Fitting a nanobody to a charged face of an aminotransferase

The site on this aminotransferase posed a problem of mixed chemistry. A helix presented arginines, whose charged tips need polar partners while their long stems suit greasy ones. The loops nearby offered acidic side chains, exposed backbone and a small hydrophobic patch. A binder had to accommodate all of these at once.

The target sequence: MAELNGLPVESDVLLRLALTNYGHFTTMRVEDGRVRGLGLHLERLVRDCRAVFGAGLDTEAVRRYVRQAVAGESGPRIVRVTVLDPAVDLGRPAAADQPQVLVTVRPGAAVPQSPLRVKSVRHEREVPAVKHTGLFGALHARRACQLDGYDDALFVGADGRVSEGGTWNIGFIRRDGVVWPEAEALPGVTAALLRQREAGAGAPVTLDELPQMQAAFATNAAIGVRAVSHIDEVSLDTGHPLLARLREAYLAVPGERL

The starting binder, a 118-residue nanobody: QVQLVESGGGLVQAGGSLRLSCVVSGSISSTDLFGWYRQAPGKQRELVAAITGIGRTSYVDSVKGRFTISKDNAKKTVYLQMNSLKPEDTADYFCNLLRVGYRVEEVWGQGTQVTVSS

The predicted pose of the binder on its target:
């Protein structure tokens, strides 16, 4: 299912998207017309739309488009809202200031609960505060790690700080407390919801500190909280009690109505 | 560091007008993106108007034709002219700056209250 501004999407629009790939998005899990952190998702879409297109985004229109796209569906859905300008021109991207809203819907699948094995990769996302559609770097890093027997990549910036996965935020547990890495990274909605509900501290984290960590977890709207069993050769406790508490805290977040 | 200070809020009857001002302290860049957000009691904060460094404007549908965002670079001031005010326009109004380069910096004002009585 795909709709552009609430209407069936034309194939020539899809072709233009494939050729330029300039936009931003958010991914939401919709259950019974409700979304955990809906306000945070919408606020990020608005901020990113100003950053990417210099344009305002009407959040009531976005809510309406999502409600329409999931209408008549039963069970949980994964909804991606992508903001893009089909008229964007590679030669003059500054002229792209009329963004449109693409909504895509797929069935919510069971989230794998097996822990992630990740490999550290020297990489920084372009404009890391924006959830933009420029996913090549994240996907390329993930692919390289998977060919090397890992599940995903964990990014380390030029300053040596652990920052994020390509599509998820990372958190750590040290001395029975949650530590959120301070680095240039996407301000993820699920991470923000967890930080509102569980005590924790922000601090820079380097690879040399990983042996001091008891546990680690990945978080985003699609996976919730997923344990990390390994970062490179460092093993981490996937059974730490705070991991279960974080999952329960996330599930306890009330959904906001569309 | 850049700071934003809003003024011009107050009580107004439906159908009336108000002009909000946002004074910018510190340096302004031609790439700075300014916006006005509002937050009504019990509701989420929403963008109502935005203006780019070159003067391009955008508005949400609920205020199009009634609100006008503008800026005066010499005075380092961003304005929101609000006409034909309705009770549903009652909210705290916030000035917002996005400075976009390799990094995105965001600055908020403290807000100014607008109350529209019927």
């Amino acid at each position: 299912m795909a709709e552009l501004n609430g209407l069936p999407v034309e194939s020539d629009v899809l072709l233009r998207l494939a050729l330029t790939n300039y936009g931003h998005f958010t991914t939401m899990r919709v259950e019974d017309g409700r979304v955990r952190g809906l306000g945070l998702h919408l606020e990020r879409l608005v901020r990113d739309c100003r950053a990417v297109f210099g344009a305002g985004l009407d959040t009531e229109a976005v809510r309406r488009y999502v409600r329409q796209a999931v209408a008549g569906e039963s069970g949980p859905r994964i909804v991606r809202v992508t903001v893009l300008d089909p008229a964007v021109d590679l030669g003059r991207p500054a002229a792209a200031d009329q963004p449109q809203v693409l909504v895509t819907v797929r069935p919510g699948a069971a989230v794998p609960q097996s822990p992630l094995r990740v490999k550290s990769v020297r990489h920084e996302r372009e404009v890391p505060a924006v959830k933009h559609t420029g996913l090549f770097g994240a996907l390329h890093a993930r692919r390289a790690c998977q060919l090397d027997g890992y599940d995903d990549a964990l990014f380390v910036g030029a300053d040596g700080r652990v920052s994020e996965g390509g599509t998820w935020n990372i958190g750590f547990i040290r001395r029975d407390g949650v530590v959120w890495p301070e680095a240039e990274a996407l301000p993820g909605v699920t991470a923000a919801l967890l930080r509102q509900r569980e005590a924790g501290a922000g601090a820079p984290v380097t690879l040399d500190e990983l042996p001091q960590m008891q546990a680690a977890f990945a978080t985003n709207a699609a996976i919730g909280v997923r344990a990390v069993s390994h970062i490179d050769e460092v093993s981490l406790d996937t059974g730490h009690p705070l991991l279960a508490r974080l999952r329960e805290a996330y599930l306890a977040v009330p959904g906001e109505r569309l | 560091q850049v700071q934003l200070v809003e003024s011009g809020g107050g009580l107004v009857q439906a159908g009336g007008s108000l002009r909000l001002s946002c004074v910018v302290s510190g340096s302004i860049s031609s790439t700075d993106l300014f916006g006005w957000y509002r937050q009504a009691p019990g509701k989420q904060r929403e963008l109502v108007a935005a203006i780019t460094g070159i003067g391009r404007t955008s508005y949400v549908d609920s205020v199009k034709g009634r609100f006008t965002i503008s800026k005066d670079n010499a005075k380092k001031t961003v304005y929101l002219q609000m006409n034909s005010l309705k009770p549903e326009d009652t909210a705290d109004y916030f000035c917002n700056l996005l400075r976009v380069g390799y990094r995105v910096e965001e600055v908020w004002g403290q807000g100014t209250q607008v109350t529209v009585s019927s």

Residues are numbered sequentially along each chain, without an antibody numbering scheme. Every structure and every verdict on binding here came from computation, not measurement. A script chose the swaps, and each candidate was built on and compared with the best design so far, called the reference.

In the starting model, the binder's L33, Y37, L47, N96 and L98 gathered around the target's R50. Farther out, the binder's R56 and R103 formed salt bridges with the target's D97 and E184, respectively.

The first candidate, F34→Q/E106→V, was predicted to bind far worse. The binder's F34 in CDR1 had only grazed the target's R50, while E106 in CDR3 had rested against the target's R47. The variant had no reliable pose. Losing an aromatic ring or an acid beside an arginine could each have mattered.

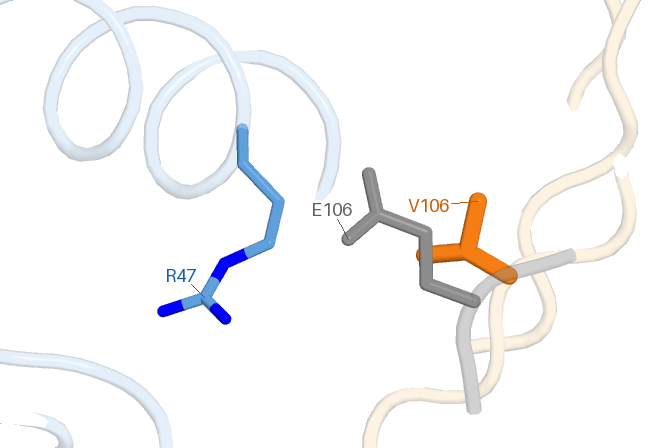
E106→V near the target's R47, with the old side chain in gray, the new one in orange and target residues in blue. These views use one predicted model apiece and draw its polar contacts as dashes; a bond that most other predictions lack is treated as absent in the text.

With L33→S in CDR1, predicted binding became far better. Leucine had hydrogen-bonded to the target's R50 through its backbone alone. Serine kept that bond and added another, and the binder's D61 gained a backbone hydrogen bond with the target's D58. A small hydroxyl probably suited the arginine's polar tip better than a branched hydrocarbon did. This became the reference.

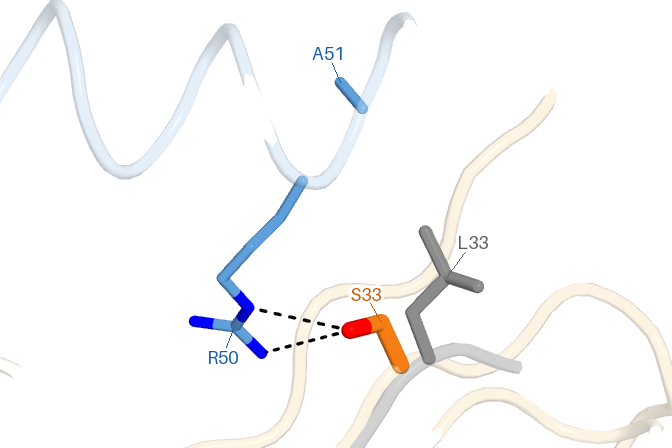
L33→S beside the target's R50 and A51.

Y102→A in CDR3 was predicted to bind better and was also carried forward. Tyrosine had only brushed the target's V127, and alanine just as lightly touched V127 and P128, which explained little. The gains appeared elsewhere: the binder's Q44 hydrogen-bonded to the target's E43 and G39 backbone, and the binder's N96 added a backbone bond to R50. The nanobody may have settled slightly differently.

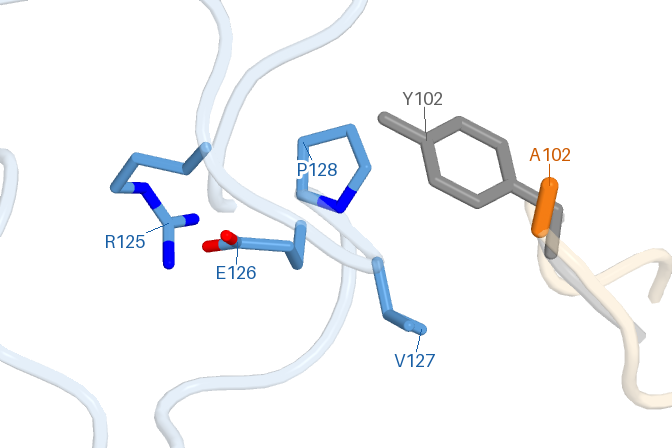
Y102→A near the target's R125, E126, V127 and P128.

S58→N/V104→I gave a candidate predicted to bind worse. In CDR2, asparagine lay against the target's A55 and G56 but lacked serine's hydrogen bond to the G56 backbone. In CDR3, isoleucine turned valine's glancing contacts into packing against the target's V127, A129 and V130. The binder's E106 also came to rest on the target's R47, but its Q44, R56 and N96 each lost a hydrogen bond. Those polar losses may have outweighed the added packing.

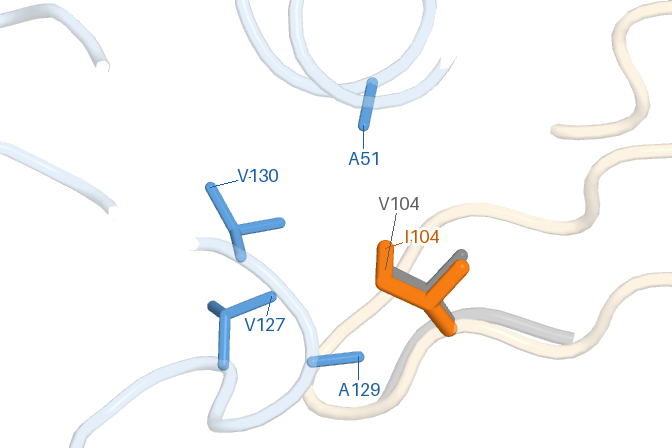
V104→I among the target's A51, V127, A129 and V130.

The prediction for S58→G/R103→Y was far worse binding. Glycine, with no side chain, gave up the bond to the target's G56 and made no lasting contact. Tyrosine hydrogen-bonded to the target's E124 and lay against E124, P128 and E184, but a neutral ring could not keep arginine's salt bridge to E184. Hydrogen bonds from the binder's Q44, D61 and N96 disappeared too. Either swap could have been responsible.

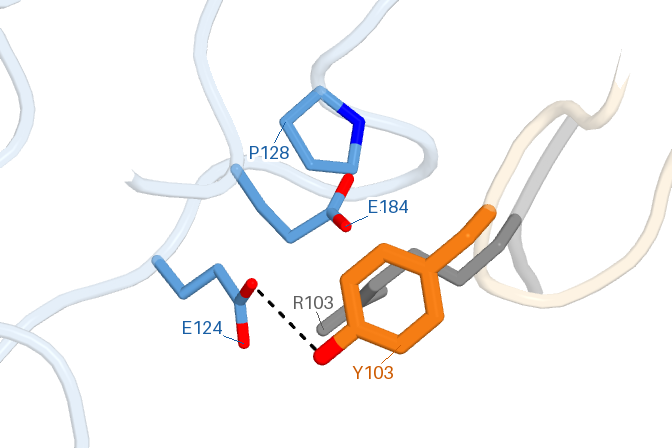
R103→Y with the target's E124, P128 and E184.

R56→K/N96→W was also predicted to bind far worse, and no dependable pose emerged. The binder's R56 in CDR2 had paired with the target's D97 and hydrogen-bonded to its A94 backbone, while N96 in CDR3 had made two hydrogen bonds to the target's R50. Lysine kept the charge but offered fewer hydrogen-bond donors, and tryptophan put a large ring in a polar spot. Their effects could not be separated.

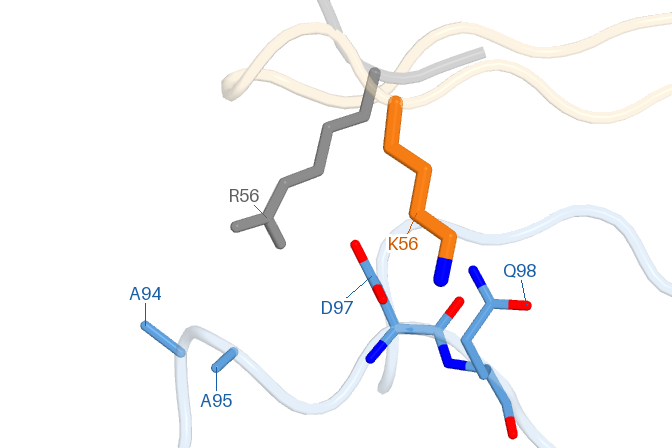
R56→K, overlaid on the reference pose, near the target's A94, A95, D97 and Q98.

Far worse binding was predicted for F34→W/L98→Q. The binder's L98 in CDR3 had nestled against the target's R47 and R50, whereas F34 had hardly touched R50. With the variant's placement uncertain, either the larger ring or the loss of leucine's nonpolar surface remained a plausible cause.

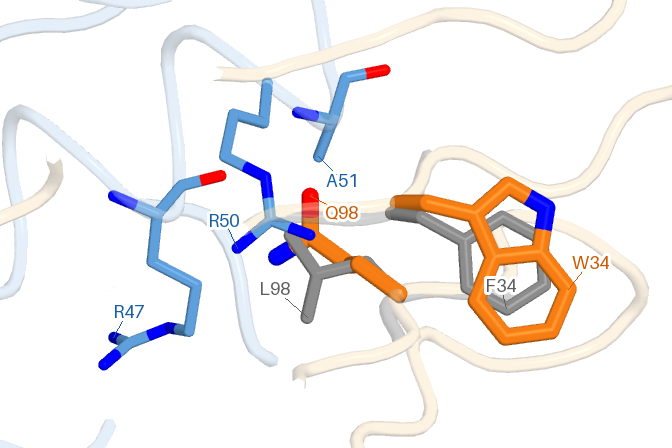
F34→W/L98→Q, overlaid on the reference pose, with the target's R47, R50 and A51.

S33→R was predicted to bind far worse and yielded no trustworthy pose. In the reference, serine sat against the target's R50 and made two hydrogen bonds to it. A long, positive side chain there probably crowded and repelled the target's arginine.

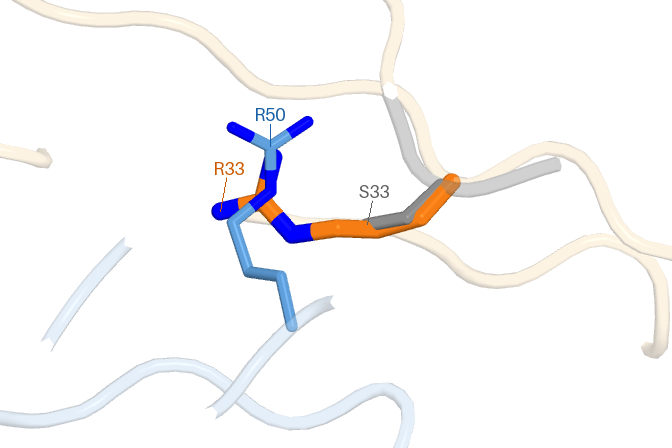
S33→R, overlaid on the reference pose, beside the target's R50.

Adding one carbon through V100→I in CDR3 made predicted binding worse. Both residues packed against the target's A51, and the binder's A50 gained contact with the target's R50. However, the binder's Q44 lost both its hydrogen bonds and N96 lost its backbone bond. The extra bulk may have nudged the nanobody out of position.

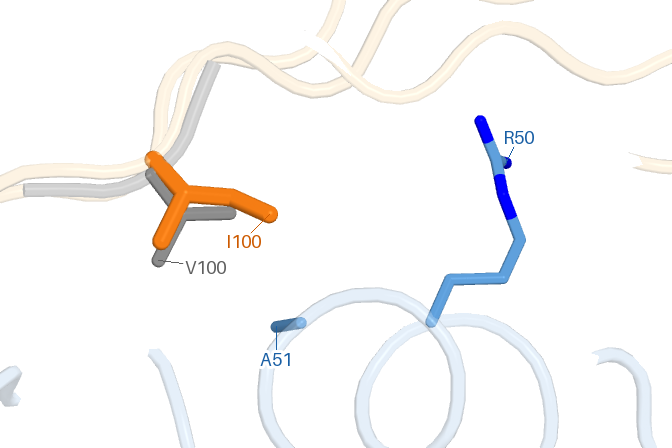
V100→I next to the target's R50 and A51.

T52→L/L98→F came out far worse in predicted binding. The binder's T52 in CDR2 had fitted against the target's G54, and L98 against the target's R47 and R50. Both replacements were larger, so crowding at either site was conceivable, but no convincing pose was available to show it.

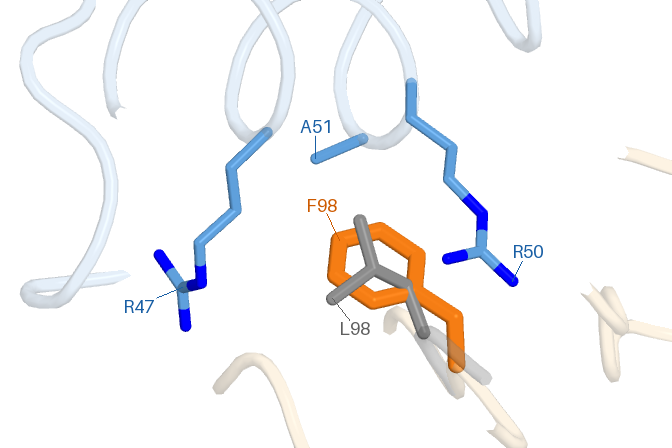
L98→F with the target's R47, R50 and A51.

On its own, L98→N was predicted to bind far worse, again without a reliable pose. Asparagine is close to leucine in size but polar, and probably made a poor partner for the stems of the target's R47 and R50. A need for a compact, aliphatic side chain would also fit the glutamine and phenylalanine results, although those came with second swaps.

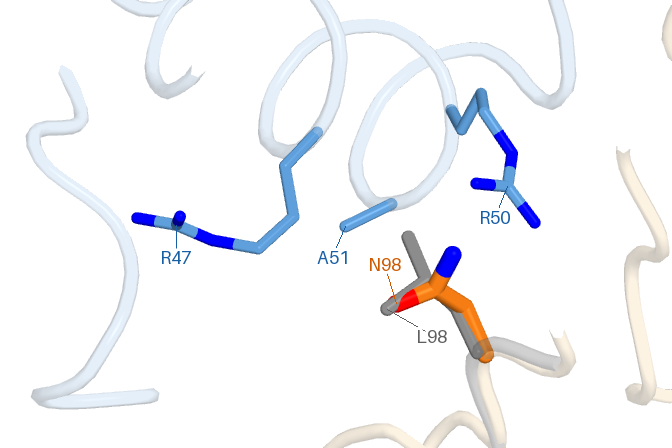
L98→N, overlaid on the reference pose, near the target's R47, R50 and A51.

For R56→L, the model expected far worse binding and could not place the nanobody with confidence. Leucine's side chain could supply neither the salt bridge to the target's D97 nor a hydrogen bond to its A94 backbone, suggesting that this position needed more than bulk.

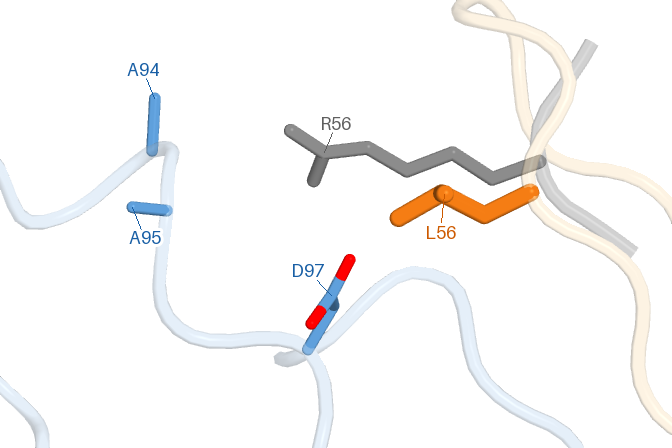
R56→L, overlaid on the reference pose, beside the target's A94, A95 and D97.

R56→L/A102→Y was likewise predicted to bind far worse, with no settled pose. It removed the same arginine contacts and restored the original tyrosine where alanine had skimmed the target's V127 and P128. Leucine alone had already produced a large drop, so this said little about tyrosine.

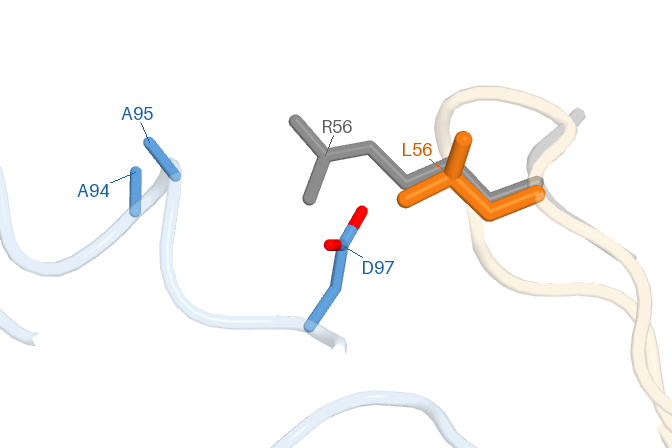
R56→L in the double swap, overlaid on the reference pose, with the target's A94, A95 and D97.

The CDR3 pair A102→R/R103→P was predicted to bind worse. The new arginine formed a salt bridge with the target's E124 and a hydrogen bond to its R125 backbone, and the binder's E106 gained contact with the target's R47. Proline, however, scarcely reached the target's E184, and that salt bridge vanished. The new ion pair apparently did not make up for the old one, though proline may also have constrained the loop.

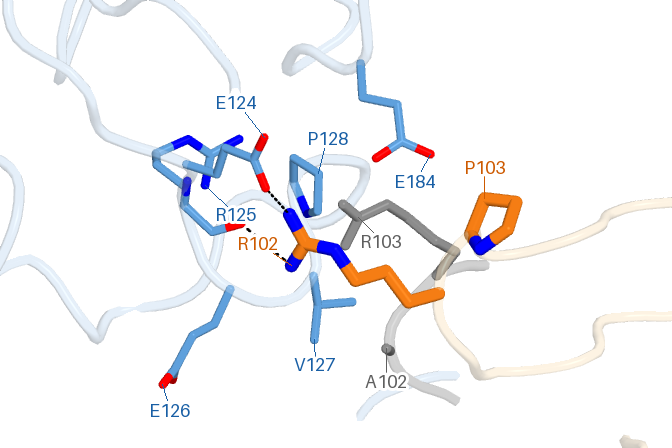
A102→R/R103→P with the target's E124, R125, E126, V127, P128 and E184.

Reversing a charge with R56→E led to far worse predicted binding and no credible pose. Where arginine had paired with the target's D97, glutamate would have set one acid against another, with no side-chain donor for the A94 backbone.

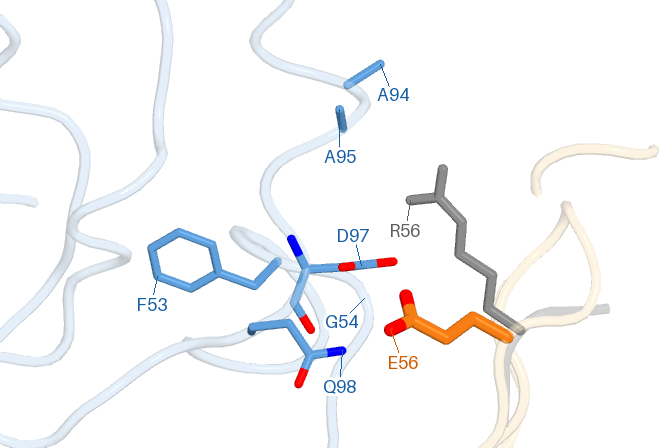
R56→E, overlaid on the reference pose, near the target's F53, G54, A94, A95, D97 and Q98.

R56→Y, too, was predicted to bind far worse, its pose left uncertain. Tyrosine could donate a hydrogen bond but had no positive charge for the target's D97. Taken together, the swaps here suggested a need for arginine's combination of charge, reach and multiple donors.

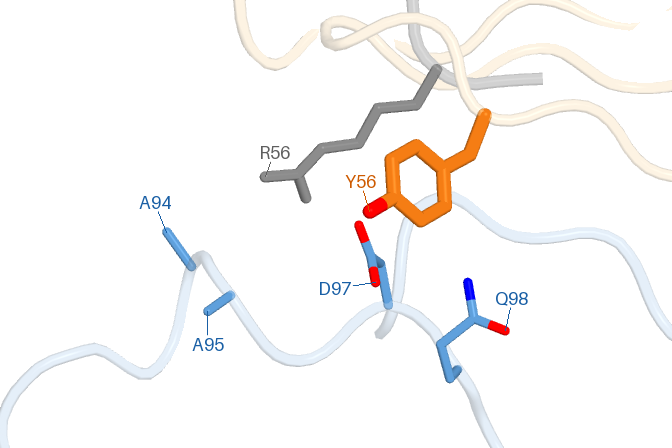
R56→Y beside the target's A94, A95, D97 and Q98.

A102→R/V104→I was predicted to bind better and became the reference. Arginine replaced alanine's faint contacts with a salt bridge to the target's E124, and isoleucine packed against the target's V127, A129 and V130, which valine had only grazed. Each swap had appeared earlier in a pair predicted to bind worse, but here the binder kept S58 and R103. Neither was tried alone, so the gain belonged to the pair.

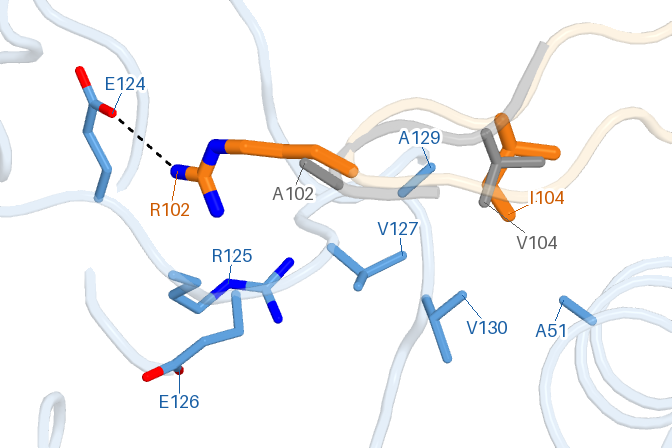
A102→R/V104→I among the target's A51, E124, R125, E126, V127, A129 and V130.

That candidate was the best overall. It differed from the start by L33→S/Y102→R/V104→I, had a confidently modelled interface and was predicted to bind far better than the starting nanobody.

Its sequence: QVQLVESGGGLVQAGGSLRLSCVVSGSISSTDSFGWYRQAPGKQRELVAAITGIGRTSYVDSVKGRFTISKDNAKKTVYLQMNSLKPEDTADYFCNLLRVGRRIEEVWGQGTQVTVSS

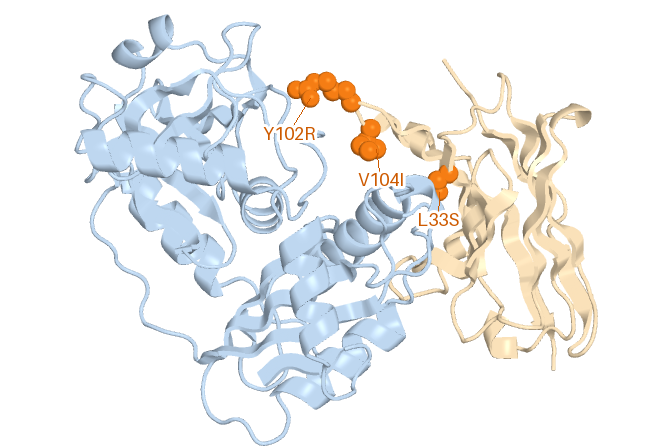
The final complex, with the target in pale blue, the binder in pale orange and side chains that differ from the start as orange spheres.

For this target, the predictions favored surrounding its R50 with hydrogen-bond partners and well-fitted nonpolar surface. On the binder, that meant a small serine at 33, Y37 and N96 as further polar partners, and leucine at 98 against the target's R47 and R50. Valine was preferred to isoleucine at binder position 100. Around the edges, the favored design paired the binder's R56, R102 and R103 with the target's D97, E124 and E184, respectively, with the firmest evidence for R56. It also set I104 on the hydrophobic patch and kept the hydrogen bonds of Q44 and S58.

The clearest things to avoid were a neutral or acidic residue at binder position 56, arginine at 33 and a polar replacement for L98. Changes to the binder's F34, T52, S58, N96, R103 and E106 were also disfavored, but only in pairs, leaving their individual importance uncertain.